Q: The target is a bacterial Smr domain-containing protein: MDLHTFAPRDLPDVVRDYLEECVTHGFREVRLIHGRGTGTQRRIVRSVLTGNPLVESFADAPPERGGWGATVVRLREGPHTAHKDR

The starting antibody Fv, numbered sequentially along each chain, is: VH: QVQLVQSGGGVVQPRRSLRLSCAASGFLFITKGMHWVRQAPGKGLEWVAVILHDESNKYYADSVKGRFTVSRDNSKNTLYLQMNSLRAEDTSVYYCARTLHPVGLFKEEEATLSTWGQGTLVTVSS VL: QPVLTQPPSASGSPGQRVTISCSGSSSNIGSMGVNWYQQLPGTAPKLLIYSNNKRPSGVPDRFSGSKSGTSASLAISGLQSEDEAVYYCAAGDSSNPYVAVFGGGTKLTVL

Co-folded model of the target and the binder:
Amino acid sequence: MDLHTFAPRDLPDVVRDYLEECVTHGFREVRLIHGRGTGTQRRIVRSVLTGNPLVESFADAPPERGGWGATVVRLREGPHTAHKDR
Amino acid sequence: QVQLVQSGGGVVQPRRSLRLSCAASGFLFITKGMHWVRQAPGKGLEWVAVILHDESNKYYADSVKGRFTVSRDNSKNTLYLQMNSLRAEDTSVYYCARTLHPVGLFKEEEATLSTWGQGTLVTVSS
Amino acid sequence: QPVLTQPPSASGSPGQRVTISCSGSSSNIGSMGVNWYQQLPGTAPKLLIYSNNKRPSGVPDRFSGSKSGTSASLAISGLQSEDEAVYYCAAGDSSNPYVAVFGGGTKLTVL
């Protein structure tokens, strides 16, 4: 998803909404394009990802997919997937 | 709850202008595509315009190109339709509608309109 | 003129099954998800079916959709008097997926 058209103040809500939609549709990996710039958008995006319970892990994209101008996110299974924990 | 509340309709003479408004609530407005669809009295639905989430990507039906301008103010959660050079054939109930998903997520569902406003009547007569 | 072709009317008795057809082209129905909208008298359209056969929350399972090639169909089983409405098919277009095209609508009468 391309994020560079959004104001920095809106990025937390946009990222949360997008990830929820992706989990609902069964996606396990998504790519967030925030650009290289001053790094402001990247920093905000990664802060939101750190605190989000839907996120398993995230990392910079490989060079051919945008490098540090994009973040690849691995998503946990949705709430309808019961975990066998006992 | 998801709502689209419309205003700005009325009776207007040919070649005059009118601006319609559509106020959104209950969802994240800034990620959704917003559409205008119209229905002439006793007729079917006609797609009019779309504006994508970024305020600059807009598409129009051929019947309104050059006369109508769709816009949005994301800070006010409001969609607009500026209608200039109005003609008798523009007489319709005008609906605003939002896309089901955030723009760019599912190509085959990009034009799925999940929530519609209540409609506003525009009558163009002399 | 509507881009998608629907019969102008259909009818059925309570409890019966009715189908409404929709014909398009390779660029719309053939390439994109088909939507169906229900418009009850005096009201705004409501999304009934999307992506050919998916139902939004709150739509009864007696409404179903299907697609084959460049044609789509809406089926209504267990027909009820409140199903009397105009039904529109719609789709995007592969040349621009953000643009919607509509059928002319089918007026369903419950006898």
């Amino acid at each position: 998803m391309d994020l560079h058209t959004f104001a920095p103040r809106d990025l937390p809500d946009v990222v949360r909404d997008y990830l929820e939609e992706c989990v609902t549709h069964g996606f396990r990996e998504v790519r967030l394009i925030h650009g290289r710039g001053t790094g402001t958008q990247r920093r905000i995006v990664r802060s939101v990802l750190t605190g989000n319970p839907l996120v398993e892990s995230f990392a910079d994209a490989p060079p051919e997919r945008g490098g540090w101008g994009a973040t690849v996110v691995r998503l946990r299974e949705g709430p309808h997937t019961a975990h066998k924990d006992r | 709850q998801v709502q689209l509340v419309q205003s700005g309709g009325g009776v207007v003479q040919p070649r005059r202008s009118l601006r319609l408004s559509c106020a959104a609530s209950g969802f994240l407005f800034i990620t959704k595509g917003m559409h205008w669809v119209r229905q002439a009295p006793g007729k079917g639905l006609e797609w009019v315009a779309v504006i994508l989430h970024d305020e600059s990507n807009k598409y129009y039906a051929d019947s309104v190109k050059g006369r109508f301008t769709v816009s949005r103010d994301n800070s006010k959660n409001t969609l607009y339709l500026q209608m200039n050079s109005l003609r008798a054939e523009d007489t319709s109930v005008y609906y605003c509608a939002r896309t089901l998903h955030p723009v760019g997520l599912f190509k085959e569902e990009e034009a799925t309109l999940s929530t519609w406003g209540q409609g506003t009547l525009v009558t163009v007569s002399s | 003129q509507p881009v998608l072709t629907q019969p102008p009317s259909a009818s059925g008795s309570p409890g019966q099954r009715v189908t409404i057809s929709c014909s398009g082209s390779s660029s719309n129905i053939g390439s994109m998800g088909v939507n169906w909208y229900q418009q009850l008298p005096g009201t705004a359209p409501k999304l009934l079916i999307y992506s050919n056969n998916k139902r939004p929350s709150g739509v009864p399972d007696r409404f179903s959709g299907s697609k084959s090639g460049t044609s789509a169909s809406l089926a209504i089983s267990g027909l009820q008097s409140e199903d009397e409405a105009v039904y529109y098919c719609a789709a995007g277009d592969s040349s621009n997926p953000y643009v919607a095209v509509f059928g002319g609508g089918t007026k369903l009468t419950v006898l």

A: All structures and binding outcomes discussed here are computed predictions, not measurements.

Q: The first candidate changes heavy leucine 28 to proline and heavy lysine 32 to proline. The leucine rests against target Asp13, Val14 and Asp17, and the lysine forms a salt bridge with that same Asp17. What happens?

A: Predicted binding is far weaker, and the model cannot place the antibody reliably. Proline removes the lysine's charge and constrains the backbone, so the pair may distort this first heavy loop. The starting sequence remains the working design.

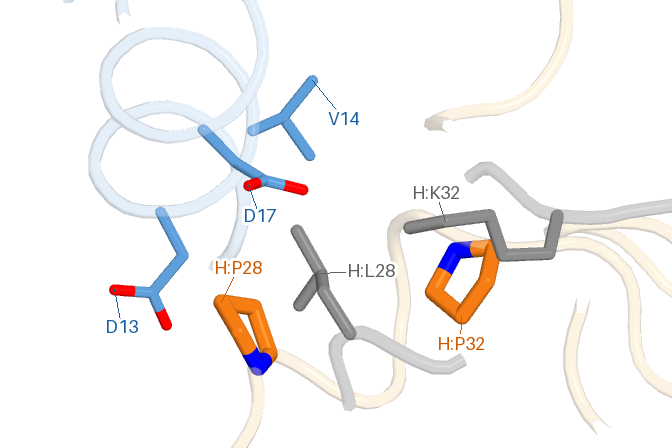
Heavy leucine 28 and lysine 32 to proline near target Asp13, Val14 and Asp17, with old side chains gray, new ones orange and target residues blue. Each close-up shows one of several predicted models, with close polar atoms joined by dashes; the text goes by what most predictions agree on, which may be fewer bonds.

Q: Heavy His101 hydrogen-bonds to target Glu21 and touches target His25. What about heavy histidine 101 to phenylalanine?

A: It ranks about the same and is not kept. The new ring still meets target His25 but cannot make the hydrogen bond. Heavy Leu105 gains target Phe27, while heavy Thr31 loses its contact with target Phe6 and its bond to target Asp17. Nonpolar packing may offset these losses.

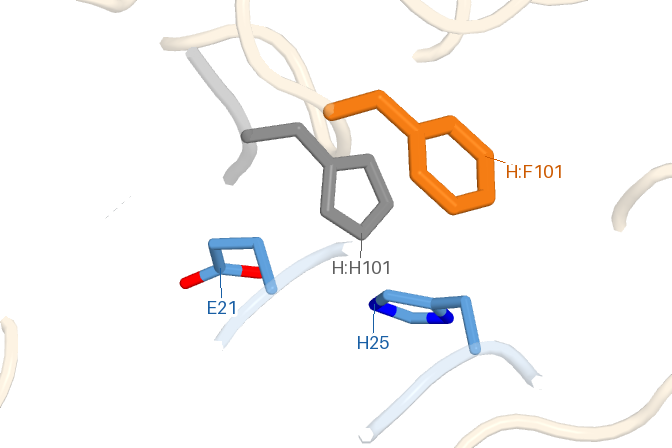
Heavy histidine 101 to phenylalanine, beside target Glu21 and His25.

Q: And heavy proline 102 to lysine, where the proline lies against target Glu21?

A: That candidate ranks far worse and is dropped. No dependable pose emerges, despite the acidic residues nearby. Perhaps a long, charged side chain does not fit this part of the third heavy loop.

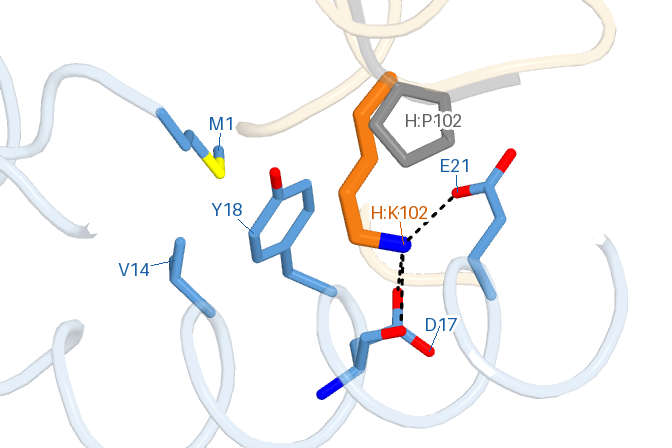
Heavy proline 102 to lysine, among target Met1, Val14, Asp17, Tyr18 and Glu21.

Q: Next come heavy lysine 32 to arginine and heavy leucine 105 to methionine. The lysine pairs with target Asp17, and the leucine contacts target Tyr18, Glu21 and Cys22.

A: Predicted binding is essentially unchanged, so the working design stands. Arginine bridges to both target Asp17 and Glu21, methionine keeps the leucine's partners, and heavy Thr31 loses target Phe6. Both mutations preserve the original chemistry, which probably explains the tolerance.

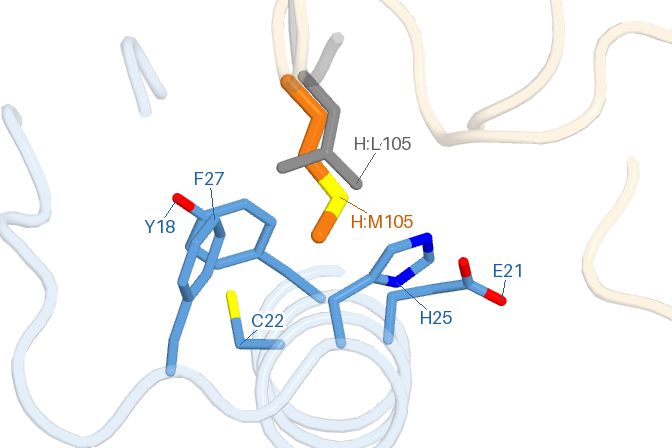
Heavy leucine 105 to methionine, with target Tyr18, Glu21, Cys22, His25 and Phe27.

Q: What does heavy leucine 28 to lysine do, given the leucine's contacts with target Asp13, Val14 and Asp17?

A: The modelled interaction gets weaker, and leucine stays. The pose is too uncertain to assign contacts. Apparently a flexible, positive side chain near the aspartates is not enough to replace the leucine's packing.

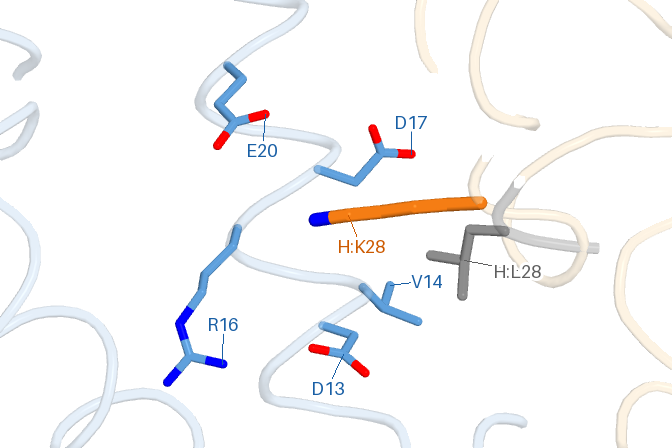
Heavy leucine 28 to lysine, near target Asp13, Val14, Arg16, Asp17 and Glu20.

Q: Suppose heavy leucine 28 to tryptophan comes with heavy threonine 31 to tyrosine. The leucine has those same contacts, while the threonine touches target Phe6 and Val14 and hydrogen-bonds to target Asp17.

A: By the model, this candidate is far less likely to bind, and it is set aside. It has no trustworthy pose. The large rings may crowd the target helix, though neither can be blamed individually.

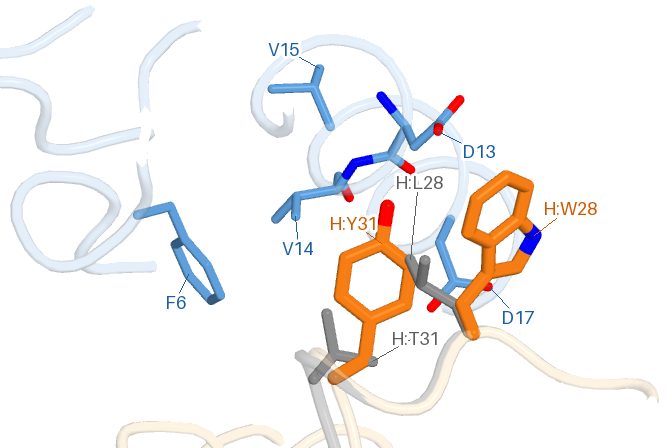
Heavy leucine 28 to tryptophan and threonine 31 to tyrosine, overlaid on the earlier pose near target Phe6, Asp13, Val14 and Asp17.

Q: Heavy Lys107 has no consistent target contact. How does heavy lysine 107 to arginine fare?

A: The ranking hardly moves, and the mutation is not adopted. Arginine finds no lasting partner either, which probably explains the result. Elsewhere, heavy Leu105 gains target Met1 and heavy Leu28 loses target Val14.

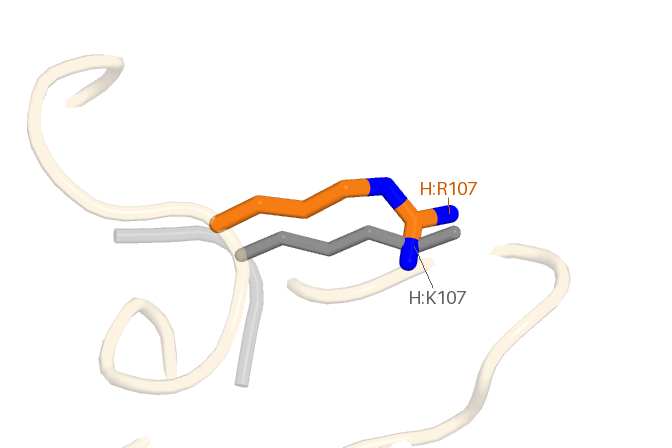
Heavy lysine 107 to arginine, with no target residue close enough to draw.

Q: What about heavy isoleucine 30 to alanine? The isoleucine sits against target Phe6, Asp10 and Val14.

A: Predicted binding is weaker, so isoleucine remains. The model settles on no clear arrangement, and alanine is plausibly too short to cover that partly hydrophobic patch.

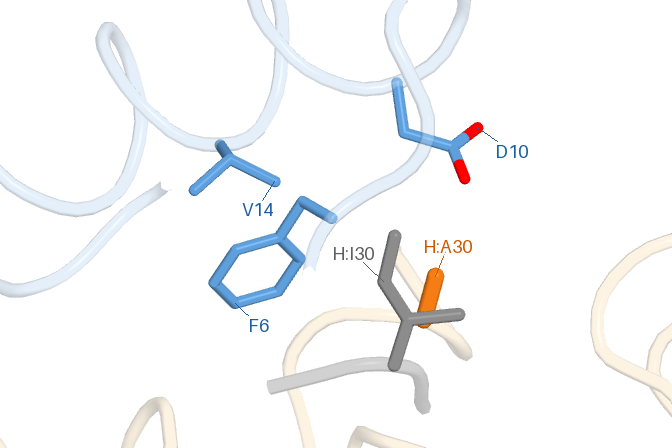
Heavy isoleucine 30 to alanine, facing target Phe6, Asp10 and Val14.

Q: Another candidate combines heavy isoleucine 30 to lysine with heavy threonine 31 to lysine. Between them, the old residues touch target Phe6, Asp10, Val14 and Asp17.

A: It ranks far worse and is discarded. Its placement is unreliable, but the cost may come from putting charges against nonpolar target Phe6 and Val14 and losing the threonine's hydrogen bond.

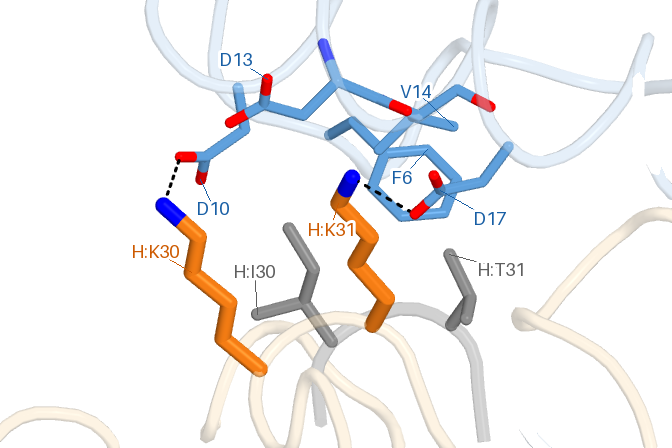
Heavy isoleucine 30 and threonine 31 to lysine, near target Phe6, Asp10, Asp13, Val14 and Asp17.

Q: Now take heavy proline 102 to valine with heavy leucine 105 to glycine. The proline meets target Glu21, and the leucine target Tyr18, Glu21 and Cys22.

A: The modelled interaction gets stronger, and this becomes the working design. The pose shifts: heavy Val102 contacts target Met1, Asp17 and Glu21, with a backbone hydrogen bond to that glutamate, while heavy Gly105 only grazes target Met1 and Tyr18. Heavy Lys32 gains a salt bridge to target Glu21, and heavy His53 touches target Thr5 and bonds to its backbone. The first heavy loop gives up some packing against target Phe6 and Val14.

A more flexible, less bulky third loop may settle better against the helix, but the two mutations' effects cannot be separated.

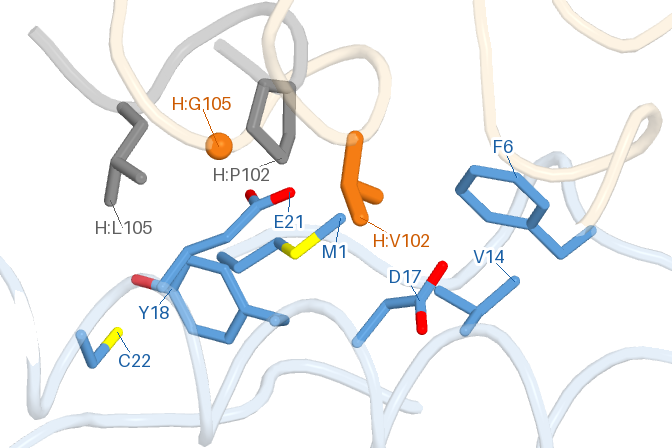
Heavy proline 102 to valine and leucine 105 to glycine, with target Met1, Asp17, Tyr18, Glu21 and Cys22.

Q: In the second heavy loop, Asp54 now just brushes target Thr5. What follows from heavy aspartate 54 to tyrosine?

A: Predicted binding is stronger, and the tyrosine joins the working design. It lies against target Phe6 and hydrogen-bonds to target Asp10 and the backbone of target Ala7. Heavy His101 also picks up target His25. A ring with a hydroxyl seems to suit this mixed surface, and removing a negative charge near target Asp10 may help.

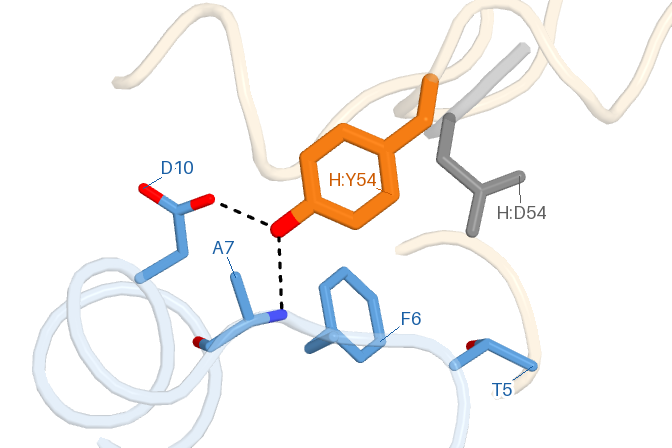
Heavy aspartate 54 to tyrosine, beside target Thr5, Phe6, Ala7 and Asp10.

Q: What about heavy glycine 105 to valine plus light proline 56 to alanine? The glycine skims target Met1 and Tyr18, and the proline, in the second light loop, has no regular target partner.

A: This pair ranks far worse, so neither is kept. Heavy Val105 contacts target Tyr18, light Ala56 gains no partner, and the pose moves. Among other changes, heavy Lys32 switches from target Glu21 to Asp17, and heavy His53 loses its bond to target Thr5. Valine may disrupt a loop shape that glycine allows, though the light mutation could contribute.

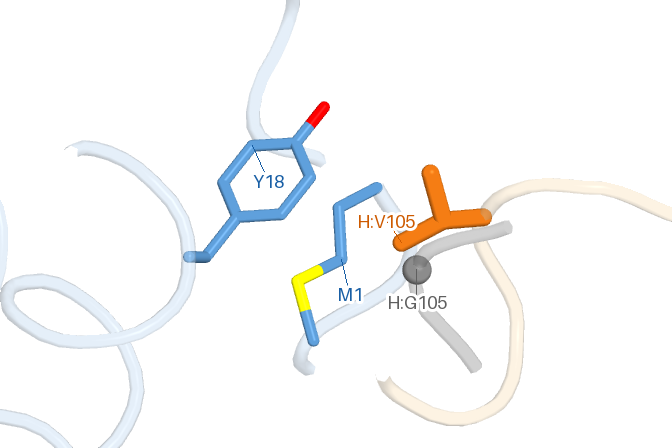
Heavy glycine 105 to valine, next to target Met1 and Tyr18.

Q: Heavy Leu28 now touches only target Asp13. How does heavy leucine 28 to histidine compare?

A: By the model it is more likely to bind, and it is carried forward. Histidine keeps target Asp13 and adds packing and a hydrogen bond with target Asp17. A compact polar ring may suit these aspartates better than lysine, although that mutation was made before the pose shifted.

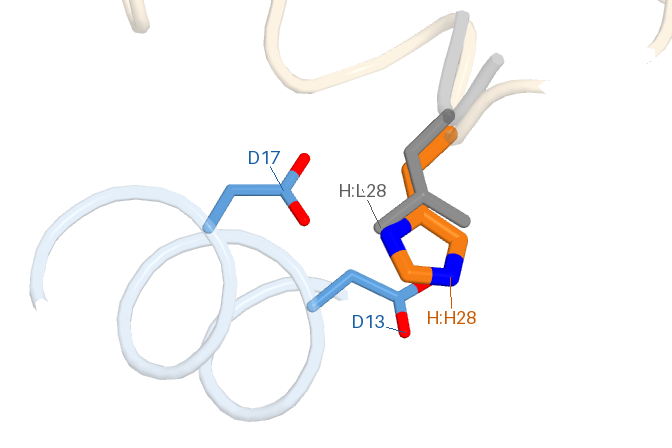
Heavy leucine 28 to histidine, against target Asp13 and Asp17.

Q: Consider heavy threonine 31 to leucine with heavy histidine 53 to methionine. The threonine contacts target Asp13, Val14 and Asp17, hydrogen-bonding to Asp17, and the histidine touches target Phe6.

A: The modelled interaction gets far weaker, leaving the working design as it is. Both replacements keep those packing partners, but leucine cannot make the hydrogen bond. Heavy His28 also loses packing with target Asp17, and heavy Val102 with target Met1 and Tyr18. The missing hydroxyl is a plausible cause, but methionine may share responsibility.

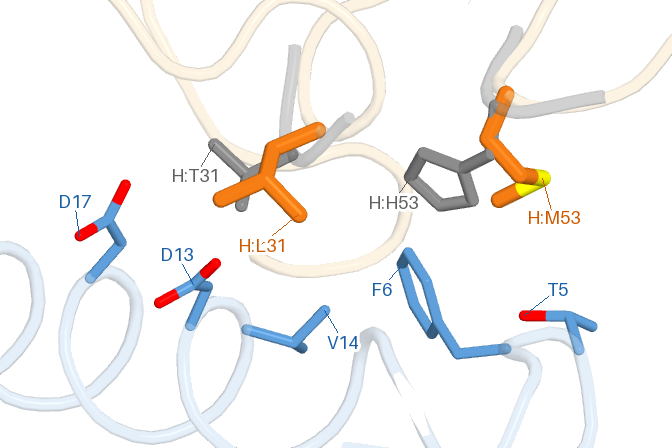
Heavy threonine 31 to leucine and histidine 53 to methionine, with target Thr5, Phe6, Asp13, Val14 and Asp17.

Q: And heavy arginine 98 to tyrosine? That arginine, at the base of the third heavy loop, makes no persistent target contact.

A: It ranks worse and is not retained. Tyrosine makes no persistent contact either, so the contacts do not explain the result.

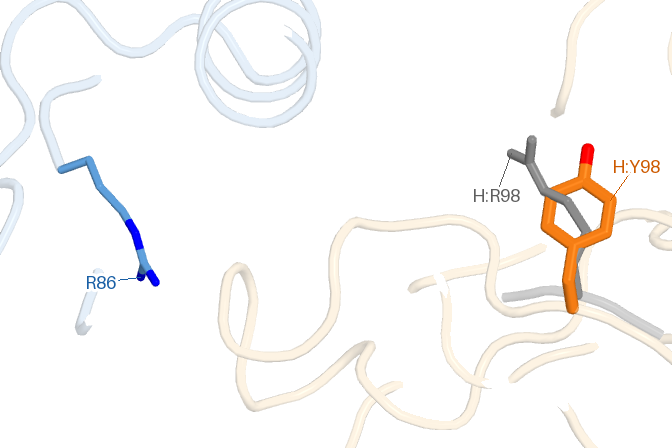
Heavy arginine 98 to tyrosine, with target Arg86.

Q: Which design ranks best overall?

A: The one combining heavy leucine 28 to histidine, aspartate 54 to tyrosine, proline 102 to valine and leucine 105 to glycine, with the light chain unchanged. It ranks far better than the start, with a confidently predicted interface.

Its sequence is: VH: QVQLVQSGGGVVQPRRSLRLSCAASGFHFITKGMHWVRQAPGKGLEWVAVILHYESNKYYADSVKGRFTVSRDNSKNTLYLQMNSLRAEDTSVYYCARTLHVVGGFKEEEATLSTWGQGTLVTVSS VL: QPVLTQPPSASGSPGQRVTISCSGSSSNIGSMGVNWYQQLPGTAPKLLIYSNNKRPSGVPDRFSGSKSGTSASLAISGLQSEDEAVYYCAAGDSSNPYVAVFGGGTKLTVL

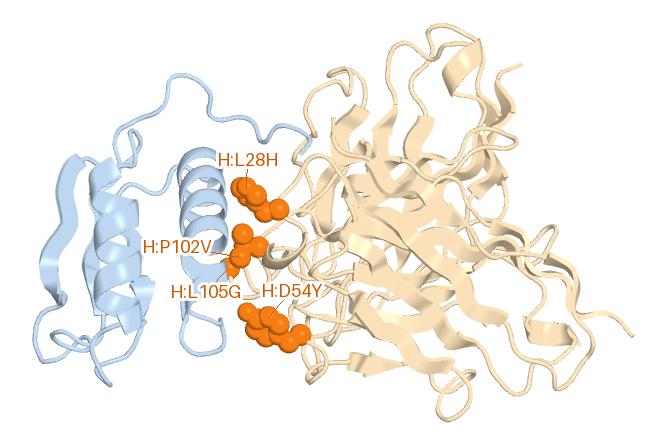
The whole final complex, with the target pale blue, the binder pale orange and the mutated side chains as orange spheres.

Q: What does this target want from a binder?

A: Along the target's acidic helix, the predictions favor well-placed polar groups: heavy His28 and Thr31 hydrogen-bonding to target Asp17, and heavy Lys32 pairing with target Glu21. Around target Phe6 and Asp10, they favor heavy Tyr54's ring and hydroxyl, alongside packing from heavy Ile30 and His53.

In the third heavy loop, they favor compact Val102 together with Gly105. There, heavy Phe106 spreads its ring across target Tyr18, Glu21, Cys22, His25 and Phe27, while heavy His101 and Glu109 engage target His25.

The predictions argue against adding lysines simply because the target is acidic, trimming heavy Ile30 to alanine, or replacing heavy Arg98 with tyrosine. Paired mutations also suggest avoiding prolines or very large rings in the first heavy loop, loss of heavy Thr31's hydroxyl, and valine at heavy position 105.